The starting design was a 126-residue nanobody set against a largely helical surface of an HTH cro/C1-type domain-containing protein.

Target sequence: MAMKNSIRVQRAIKNITQAELASLVNVSRQTINTMESGKYIPSTVLSLKIAAIFGVSVEQVFELEEGD

Starting nanobody: QVQLVESGGGLVQPGGSLRLSCAASGFTSYEFARTPLGWFRQAPGQGLEAVAAILGSGRRTYYADSVKGRFTISRDNSKNTLYLQMNSLRAEDTAVYYCAADNPSGGGSIEEDFYWGQGTLVTVSS

Backbone model:
Amino acid sequence: MAMKNSIRVQRAIKNITQAELASLVNVSRQTINTMESGKYIPSTVLSLKIAAIFGVSVEQVFELEEGD
Amino acid sequence: QVQLVESGGGLVQPGGSLRLSCAASGFTSYEFARTPLGWFRQAPGQGLEAVAAILGSGRRTYYADSVKGRFTISRDNSKNTLYLQMNSLRAEDTAVYYCAADNPSGGGSIEEDFYWGQGTLVTVSS
């Protein structure tokens, strides 16, 4: 079980698509998609960039799961 | 499969209160308890606005600035139900309110990223 995230919720709050988020943090849309599904764990740098786009702390976006 | 049904909307005077409910089906108890949930609204001629969200553990919430201090989101995992308590209602709160549940199989658009209810109309008018 990968680290839990609320990227879809945060994108909805900011009203942006996967493609728009990908552009803002300079990764592919597929990278955002695999991250949202839990198949890809972002680097610390990418995690911080994503949280900055949303204007929230990294802990509002990413949360450790039991067994991480 | 997953279905969300909102209730509790209606006509209310400014300053009044309403409590919206969202009954979820098609989730196991485990799935529901882990699913981020939210309320969105759409006023006539406006885009969809996130009103409140309650994230996985239930400890982290979000409120739009326009509703902070007046609205409270909560969930009852034993009943697979999400709530929105709306106090001190104002005319600008008039909208169709939608319950939303995070969809891990989403396709990257707001429409595909969530399971959506049909909406419940809240009208705040004197």

Every structure and binding verdict here came from computation, not from experiment. Residues are numbered sequentially along each chain rather than by an antibody scheme, and belong to the binder unless marked as the target's.

A nonpolar patch on the target was covered by Pro36 and Leu55 at target Val9, Phe40 and Ile110 at target Ala12, and Ala50 and Tyr62 at target Ile13. Phe114 spanned target Arg8, Val9 and Ala12. In CDR3, Asp102 and Asp113 formed salt bridges with target Arg8 and Arg11, respectively. Arg34 in CDR1 paired with target Glu65, while Arg60 in CDR2 lay against target Glu59 and Gln60. This nanobody served as the first working design, and substitutions were carried forward only if they improved the prediction.

## Round 1

The substitutions L55G and D113L made the nanobody far less likely to bind, by the model. Leu55 had covered target Val9, and Asp113 had rested on target Arg8 while pairing with target Arg11. The variant could not be placed reliably. Removing a nonpolar contact and a complementary charge were both plausible causes, but their effects could not be separated.

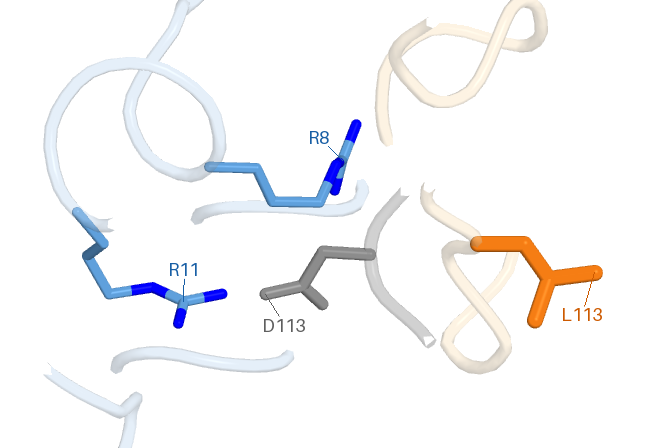
D113L is overlaid on the earlier pose near target Arg8 and Arg11, with the old side chain gray, the new one orange and target residues blue. Each close-up shows one of several predicted models, with close polar atoms joined by dashes; some don't hold up in repeat predictions, and the text doesn't count them.

## Round 2

R60N with G108Y left predicted binding about the same, and neither was kept. Asn60 still touched target Gln60 but lost the arginine's contacts with target Glu59. Tyr108 traded a backbone hydrogen bond to target Arg11 for packing and a hydrogen bond with target Arg29, and Tyr62 gained contact with target Val56. The gains may have offset the losses.

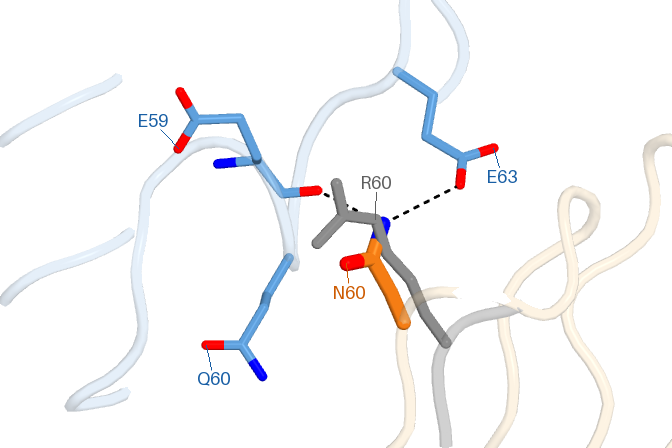
R60N is shown beside target Glu59, Gln60 and Glu63.

## Round 3

Combining Y62R and F114K gave a much poorer predicted binder. Tyr62 had lain on target Ile13 and Phe114 across target Arg8, Val9 and Ala12, and no dependable pose emerged for their replacements. Positive side chains were probably ill suited to covering a nonpolar patch bordered by arginines.

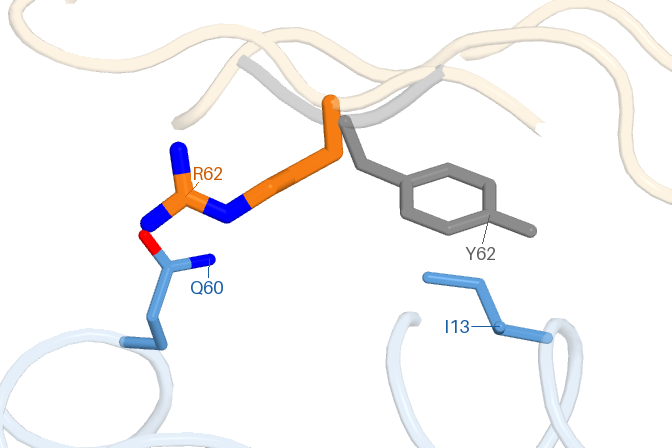
Y62R is overlaid on the earlier pose with target Ile13 and Gln60.

## Round 4

T61G and G107Y together were expected to hurt binding. Thr61 had only grazed target Gln60, as Gly107 had target Gln18, and the variant's position was uncertain. Such marginal contacts did not explain the decline, although adding one glycine and removing another could have altered the loops' shapes.

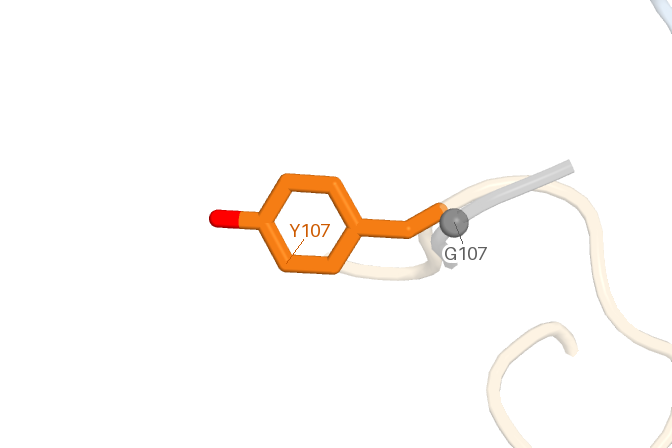
G107Y is shown with no target residue near enough to draw.

## Round 5

With G106A and F114Y, the model made binding far less likely. Gly106 had scarcely reached target Asn33, whereas Phe114 had sat on the nonpolar patch. The added hydroxyl may have been hard to accommodate there, but the variant had no trustworthy pose, and an effect of alanine on the loop remained possible.

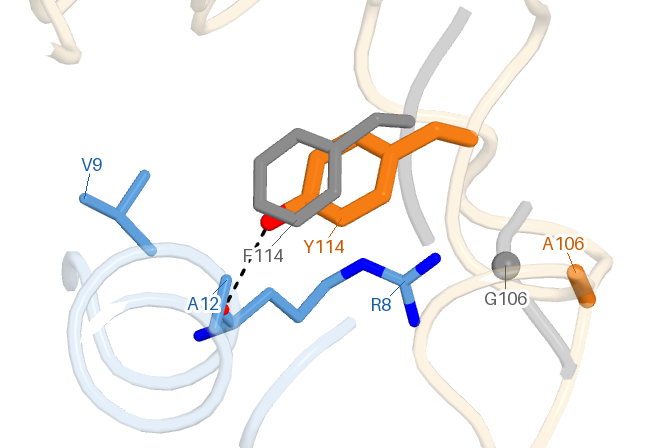
F114Y and G106A appear with target Arg8, Val9 and Ala12.

## Round 6

The pair D102Q and D113E produced a far poorer predicted binder. Both aspartates had formed salt bridges, to target Arg8 and Arg11, and the new contacts could not be established. Glutamine removed one charge and glutamate moved the other a methylene farther out, so either charge or reach might have mattered.

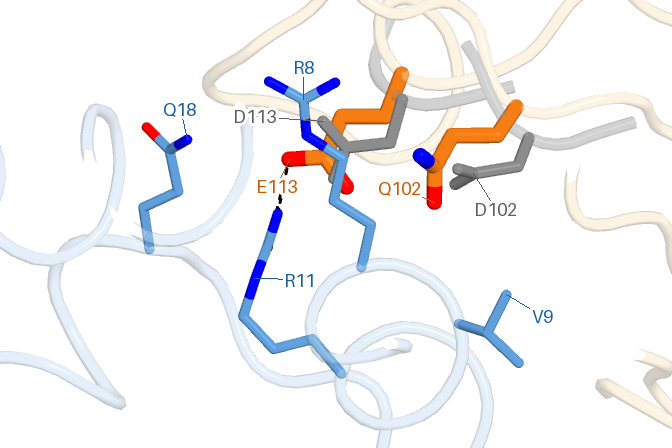
D113E and D102Q appear with target Arg8, Val9, Arg11 and Gln18.

## Round 7

D102G with D113N was expected to hurt binding severely. This pair removed both negative charges facing target Arg8 and Arg11, and no convincing bound arrangement was found. Asparagine roughly preserved the size of aspartate, which suggested a role for charge, though the loss of the whole side chain at position 102 could also have been responsible.

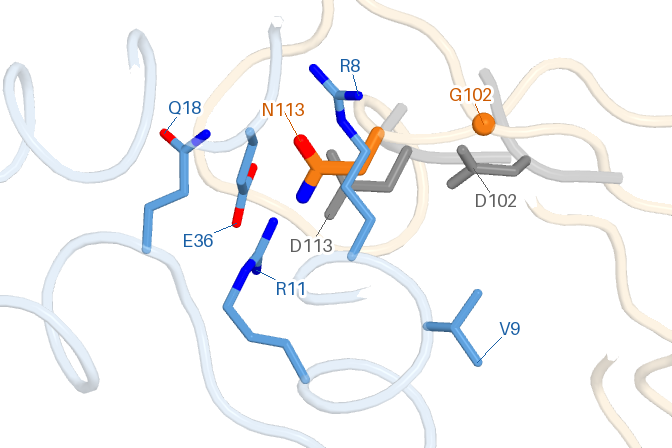
D113N and D102G are shown among target Arg8, Val9, Arg11, Gln18 and Glu36.

## Round 8

A variant carrying R60N and I110E was about as likely to bind as the working design, by the model, and was not adopted. Asn60 again held only target Gln60, and Tyr62 again reached target Val56. Glu110 kept little of the isoleucine's contact with target Ala12, while Gly108 lost its backbone hydrogen bond to target Arg11. These two CDR3 contacts therefore seemed dispensable in this setting.

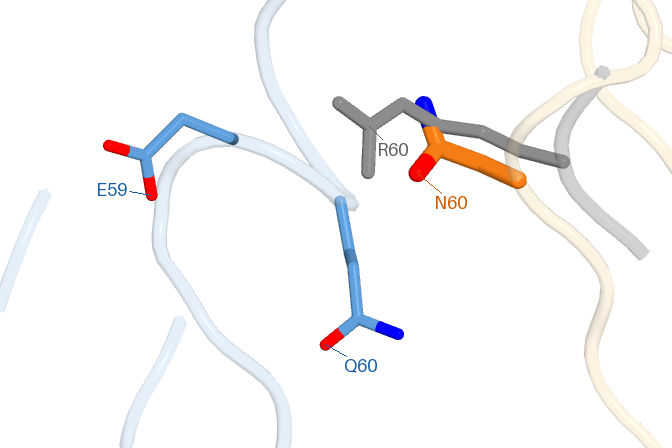
R60N is shown next to target Glu59 and Gln60.

## Round 9

Introducing N103D and G108S yielded a poorer predicted binder. Asn103 and Gly108 had hydrogen-bonded through their backbones to target Arg8 and Arg11, respectively. Such bonds need no particular side chain, so a change in loop conformation was a possible cause, but the variant's placement was too uncertain to tell.

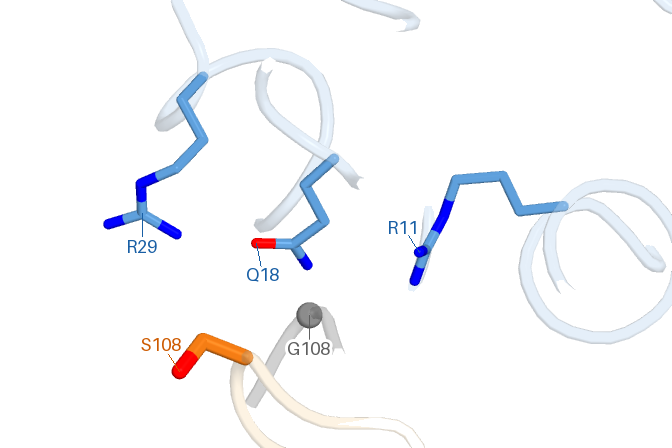
G108S appears with target Arg11, Gln18 and Arg29.

## Round 10

R34Y and P104K lowered the modelled likelihood of binding. Tyrosine could not retain the salt bridge from Arg34 to target Glu65, and lysine put a positive charge where Pro104 had lightly brushed target Arg8 and Ser37. Either could have been unfavorable, and there was no reliable pose to inspect.

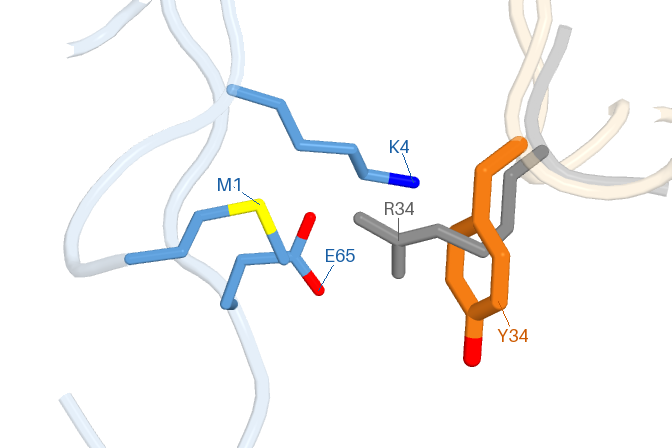
R34Y appears with target Met1, Lys4 and Glu65.

## Round 11

Together, A53P and S57I were expected to hurt. Ala53 had made only glancing contact with target Val9, and Ser57 with target Glu63. The variant lacked a well-defined pose and the old contacts offered little explanation, though proline may have strained the backbone of CDR2.

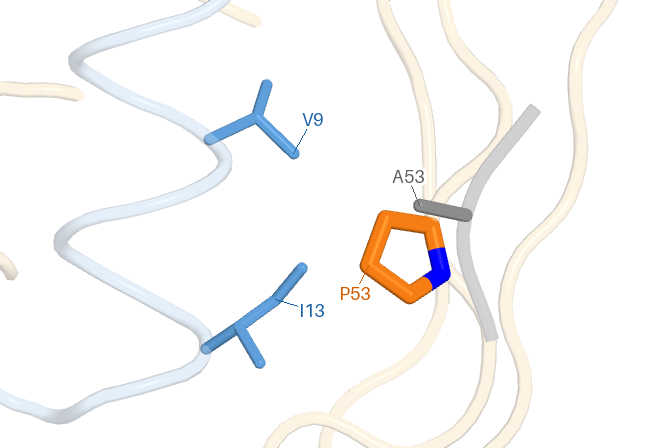
A53P is shown near target Val9 and Ile13.

## Round 12

Y30M with A53L made no appreciable difference to predicted binding, so the working design stood. Position 30 made no consistent target contact in either form. Leu53 pressed on target Val9 and Ile13, where alanine had hardly reached the former. However, the pose shifted, separating Ala50 from target Ile13 and Phe114 from target Arg8, and ending the packing of Arg60 on target Glu59. The added bulk apparently just redistributed contact.

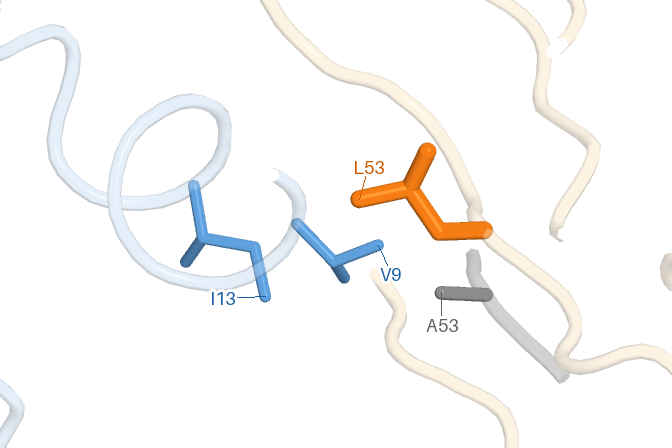
A53L is shown near target Val9 and Ile13.

## Round 13

R34N and P36D gave a better predicted binder, which became the working design. Asn34 gave up the salt bridge to target Glu65 and made a backbone hydrogen bond to target Lys4. Asp36 preserved the proline's contact with target Val9 while adding a salt bridge to target Lys4 and a hydrogen bond to target Ser6. Elsewhere, Arg60 gained a hydrogen bond to the backbone of target Gln60 and a salt bridge to target Glu63. A more negative CDR1 probably suited the nearby target lysine, although neither substitution was tested alone.

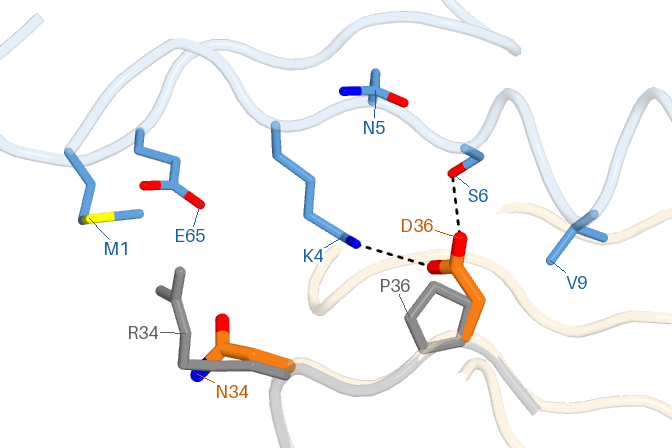
P36D and R34N appear with target Met1, Lys4, Asn5, Ser6, Val9 and Glu65.

## Round 14

Adding L55Q and G108N made binding less likely than for the new working design, by the model. Leu55 had rested on target Val9, but Gln55 only skimmed target Ser6, Glu59, Gln60 and Glu63. Asn108 replaced the backbone hydrogen bond to target Arg11 with faint contacts at target Thr17, Gln18 and Arg29, and Arg60 lost its newly gained bonds. Exchanging defined contacts for loose ones plausibly accounted for the decline.

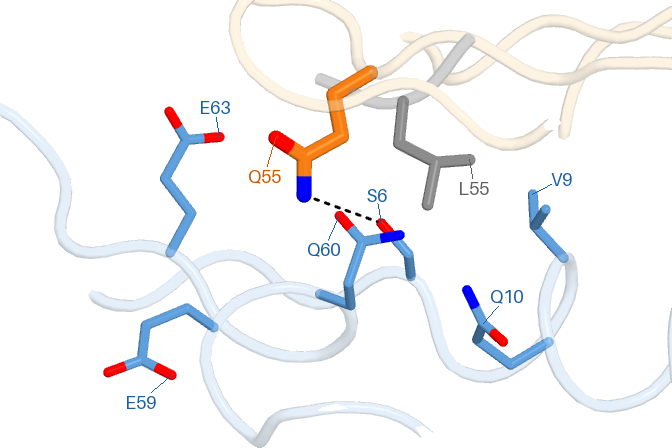
L55Q is shown among target Ser6, Val9, Gln10, Glu59, Gln60 and Glu63.

## Round 15

The combination of D102E and P104R was expected to hurt binding. Glu102 retained the salt bridge to target Arg8 and also packed against it, and Arg104 bonded to the same residue through its backbone. Meanwhile, Asn103 lost its backbone bond to target Arg8, and Arg60 its bond to the backbone of target Gln60. Asp113 was no longer near the like charge of target Glu36, but that relief evidently fell short. The longer side chains may have disturbed the fit around target Arg8.

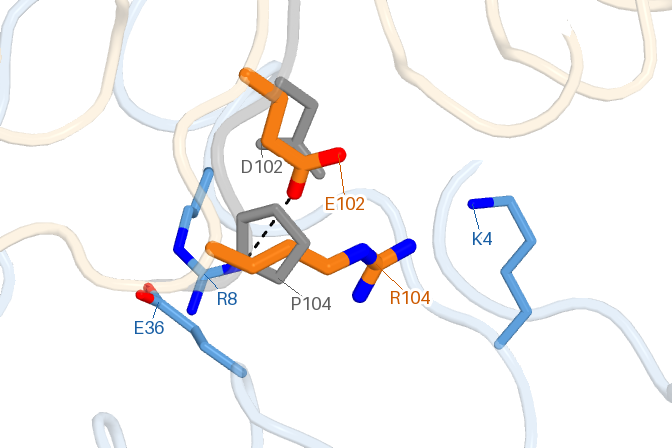
P104R and D102E appear with target Lys4, Arg8 and Glu36.

## Round 16

G58N with G107H resulted in a much poorer predicted binder. Asn58 formed a hydrogen bond to target Glu63 where glycine had made no lasting contact, and His107 lost the slight touch on target Gln18. Arg60 no longer bonded to target Glu63 or the backbone of target Gln60, nor Asp36 to target Ser6. The new bond thus came with wider losses, perhaps because one or both glycines had permitted a favorable loop shape.

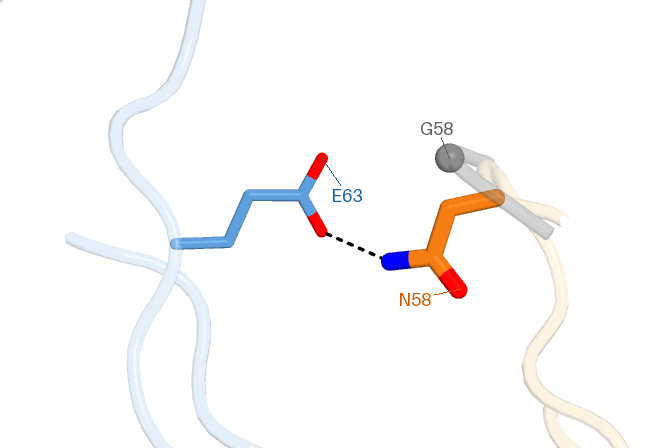
G58N is shown beside target Glu63.

## Round 17

R60Y and P104N were expected to help, and both entered the working design. Tyr60 lay against target Glu59 and Gln60, giving up the arginine's hydrogen bonds to their backbones and its salt bridge to target Glu63. Asn104 hydrogen-bonded to target Arg8, which proline had only grazed, while Leu55 lost contact with target Val9. Aromatic packing, the added polar partner for target Arg8, or both apparently outweighed the losses.

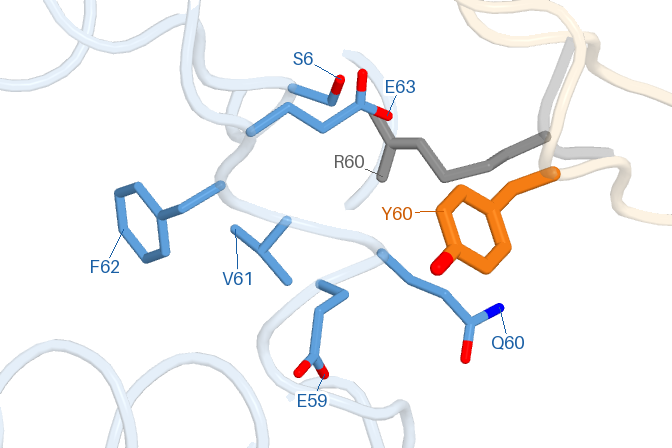
R60Y appears with target Ser6, Glu59, Gln60, Val61, Phe62 and Glu63.

## Round 18

With Y30R and S57N, the nanobody was more likely to bind, by the model, and both substitutions were retained. Neither Tyr30 nor Arg30 engaged the target consistently, and Asn57 lost the serine's hydrogen bond to target Glu63 without forming a steady replacement. Leu55 moved off target Ser6 and back onto target Val9. That repacking may have contributed, but the substituted residues' own contacts did not explain the gain.

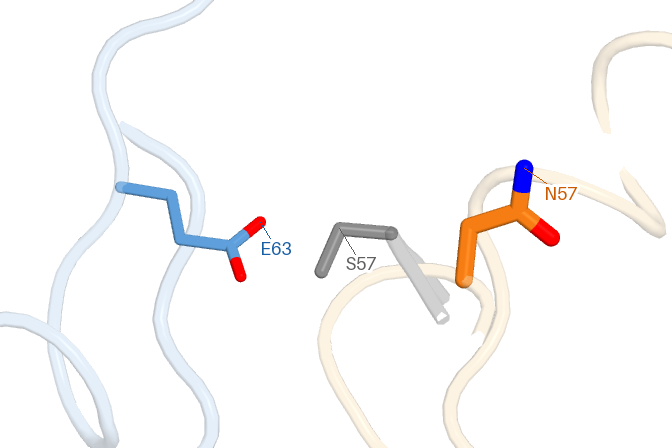
S57N is shown with target Glu63.

## The final design

The best design carried R34N, P36D, R60Y, P104N, Y30R and S57N. It was a far better predicted binder than the starting nanobody, and its interface was modelled with confidence.

Final nanobody: QVQLVESGGGLVQPGGSLRLSCAASGFTSREFANTDLGWFRQAPGQGLEAVAAILGNGRYTYYADSVKGRFTISRDNSKNTLYLQMNSLRAEDTAVYYCAADNNSGGGSIEEDFYWGQGTLVTVSS

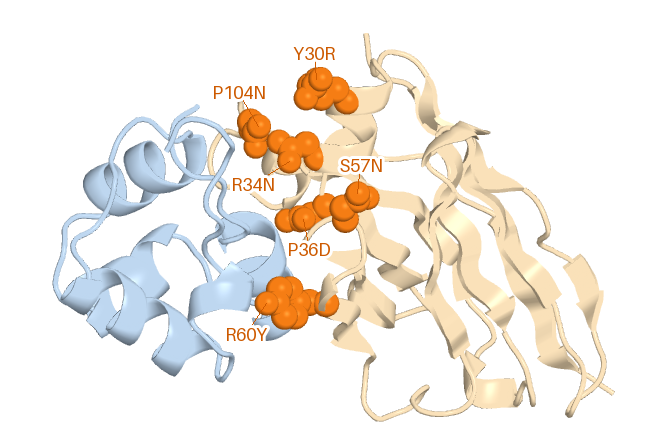
The whole final complex is shown with the target pale blue, the binder pale orange and side chains that differ from the start as orange spheres.

The predictions favored nonpolar cover for target Val9, Ala12 and Ile13, supplied by Phe40, Ala50, Leu55, Tyr62 and Phe114. Beside that patch, they favored short acidic side chains facing the target's positive charges: Asp36 at target Lys4, Asp102 at target Arg8 and Asp113 at target Arg11. Neutral polar residues completed the interface, with Asn104 and the backbone of Asn103 bonding to target Arg8, and Asn34 ultimately resting on target Lys4 and bonding to target Glu65. An aromatic side chain at position 60 suited target Glu59 and Gln60, and a positive charge was not required there.

Because substitutions came in pairs, the case against any single one remained an inference. The predictions disfavored variants that neutralized or lengthened Asp102 or Asp113, replaced Leu55 with glycine or glutamine, put a positive charge at position 62, 104 or 114, or added a hydroxyl to Phe114. Variants with a bulky residue in place of Gly107 also fared poorly. Overall, the model preferred keeping the nonpolar core and the CDR3 aspartates intact while adjusting the contacts around them.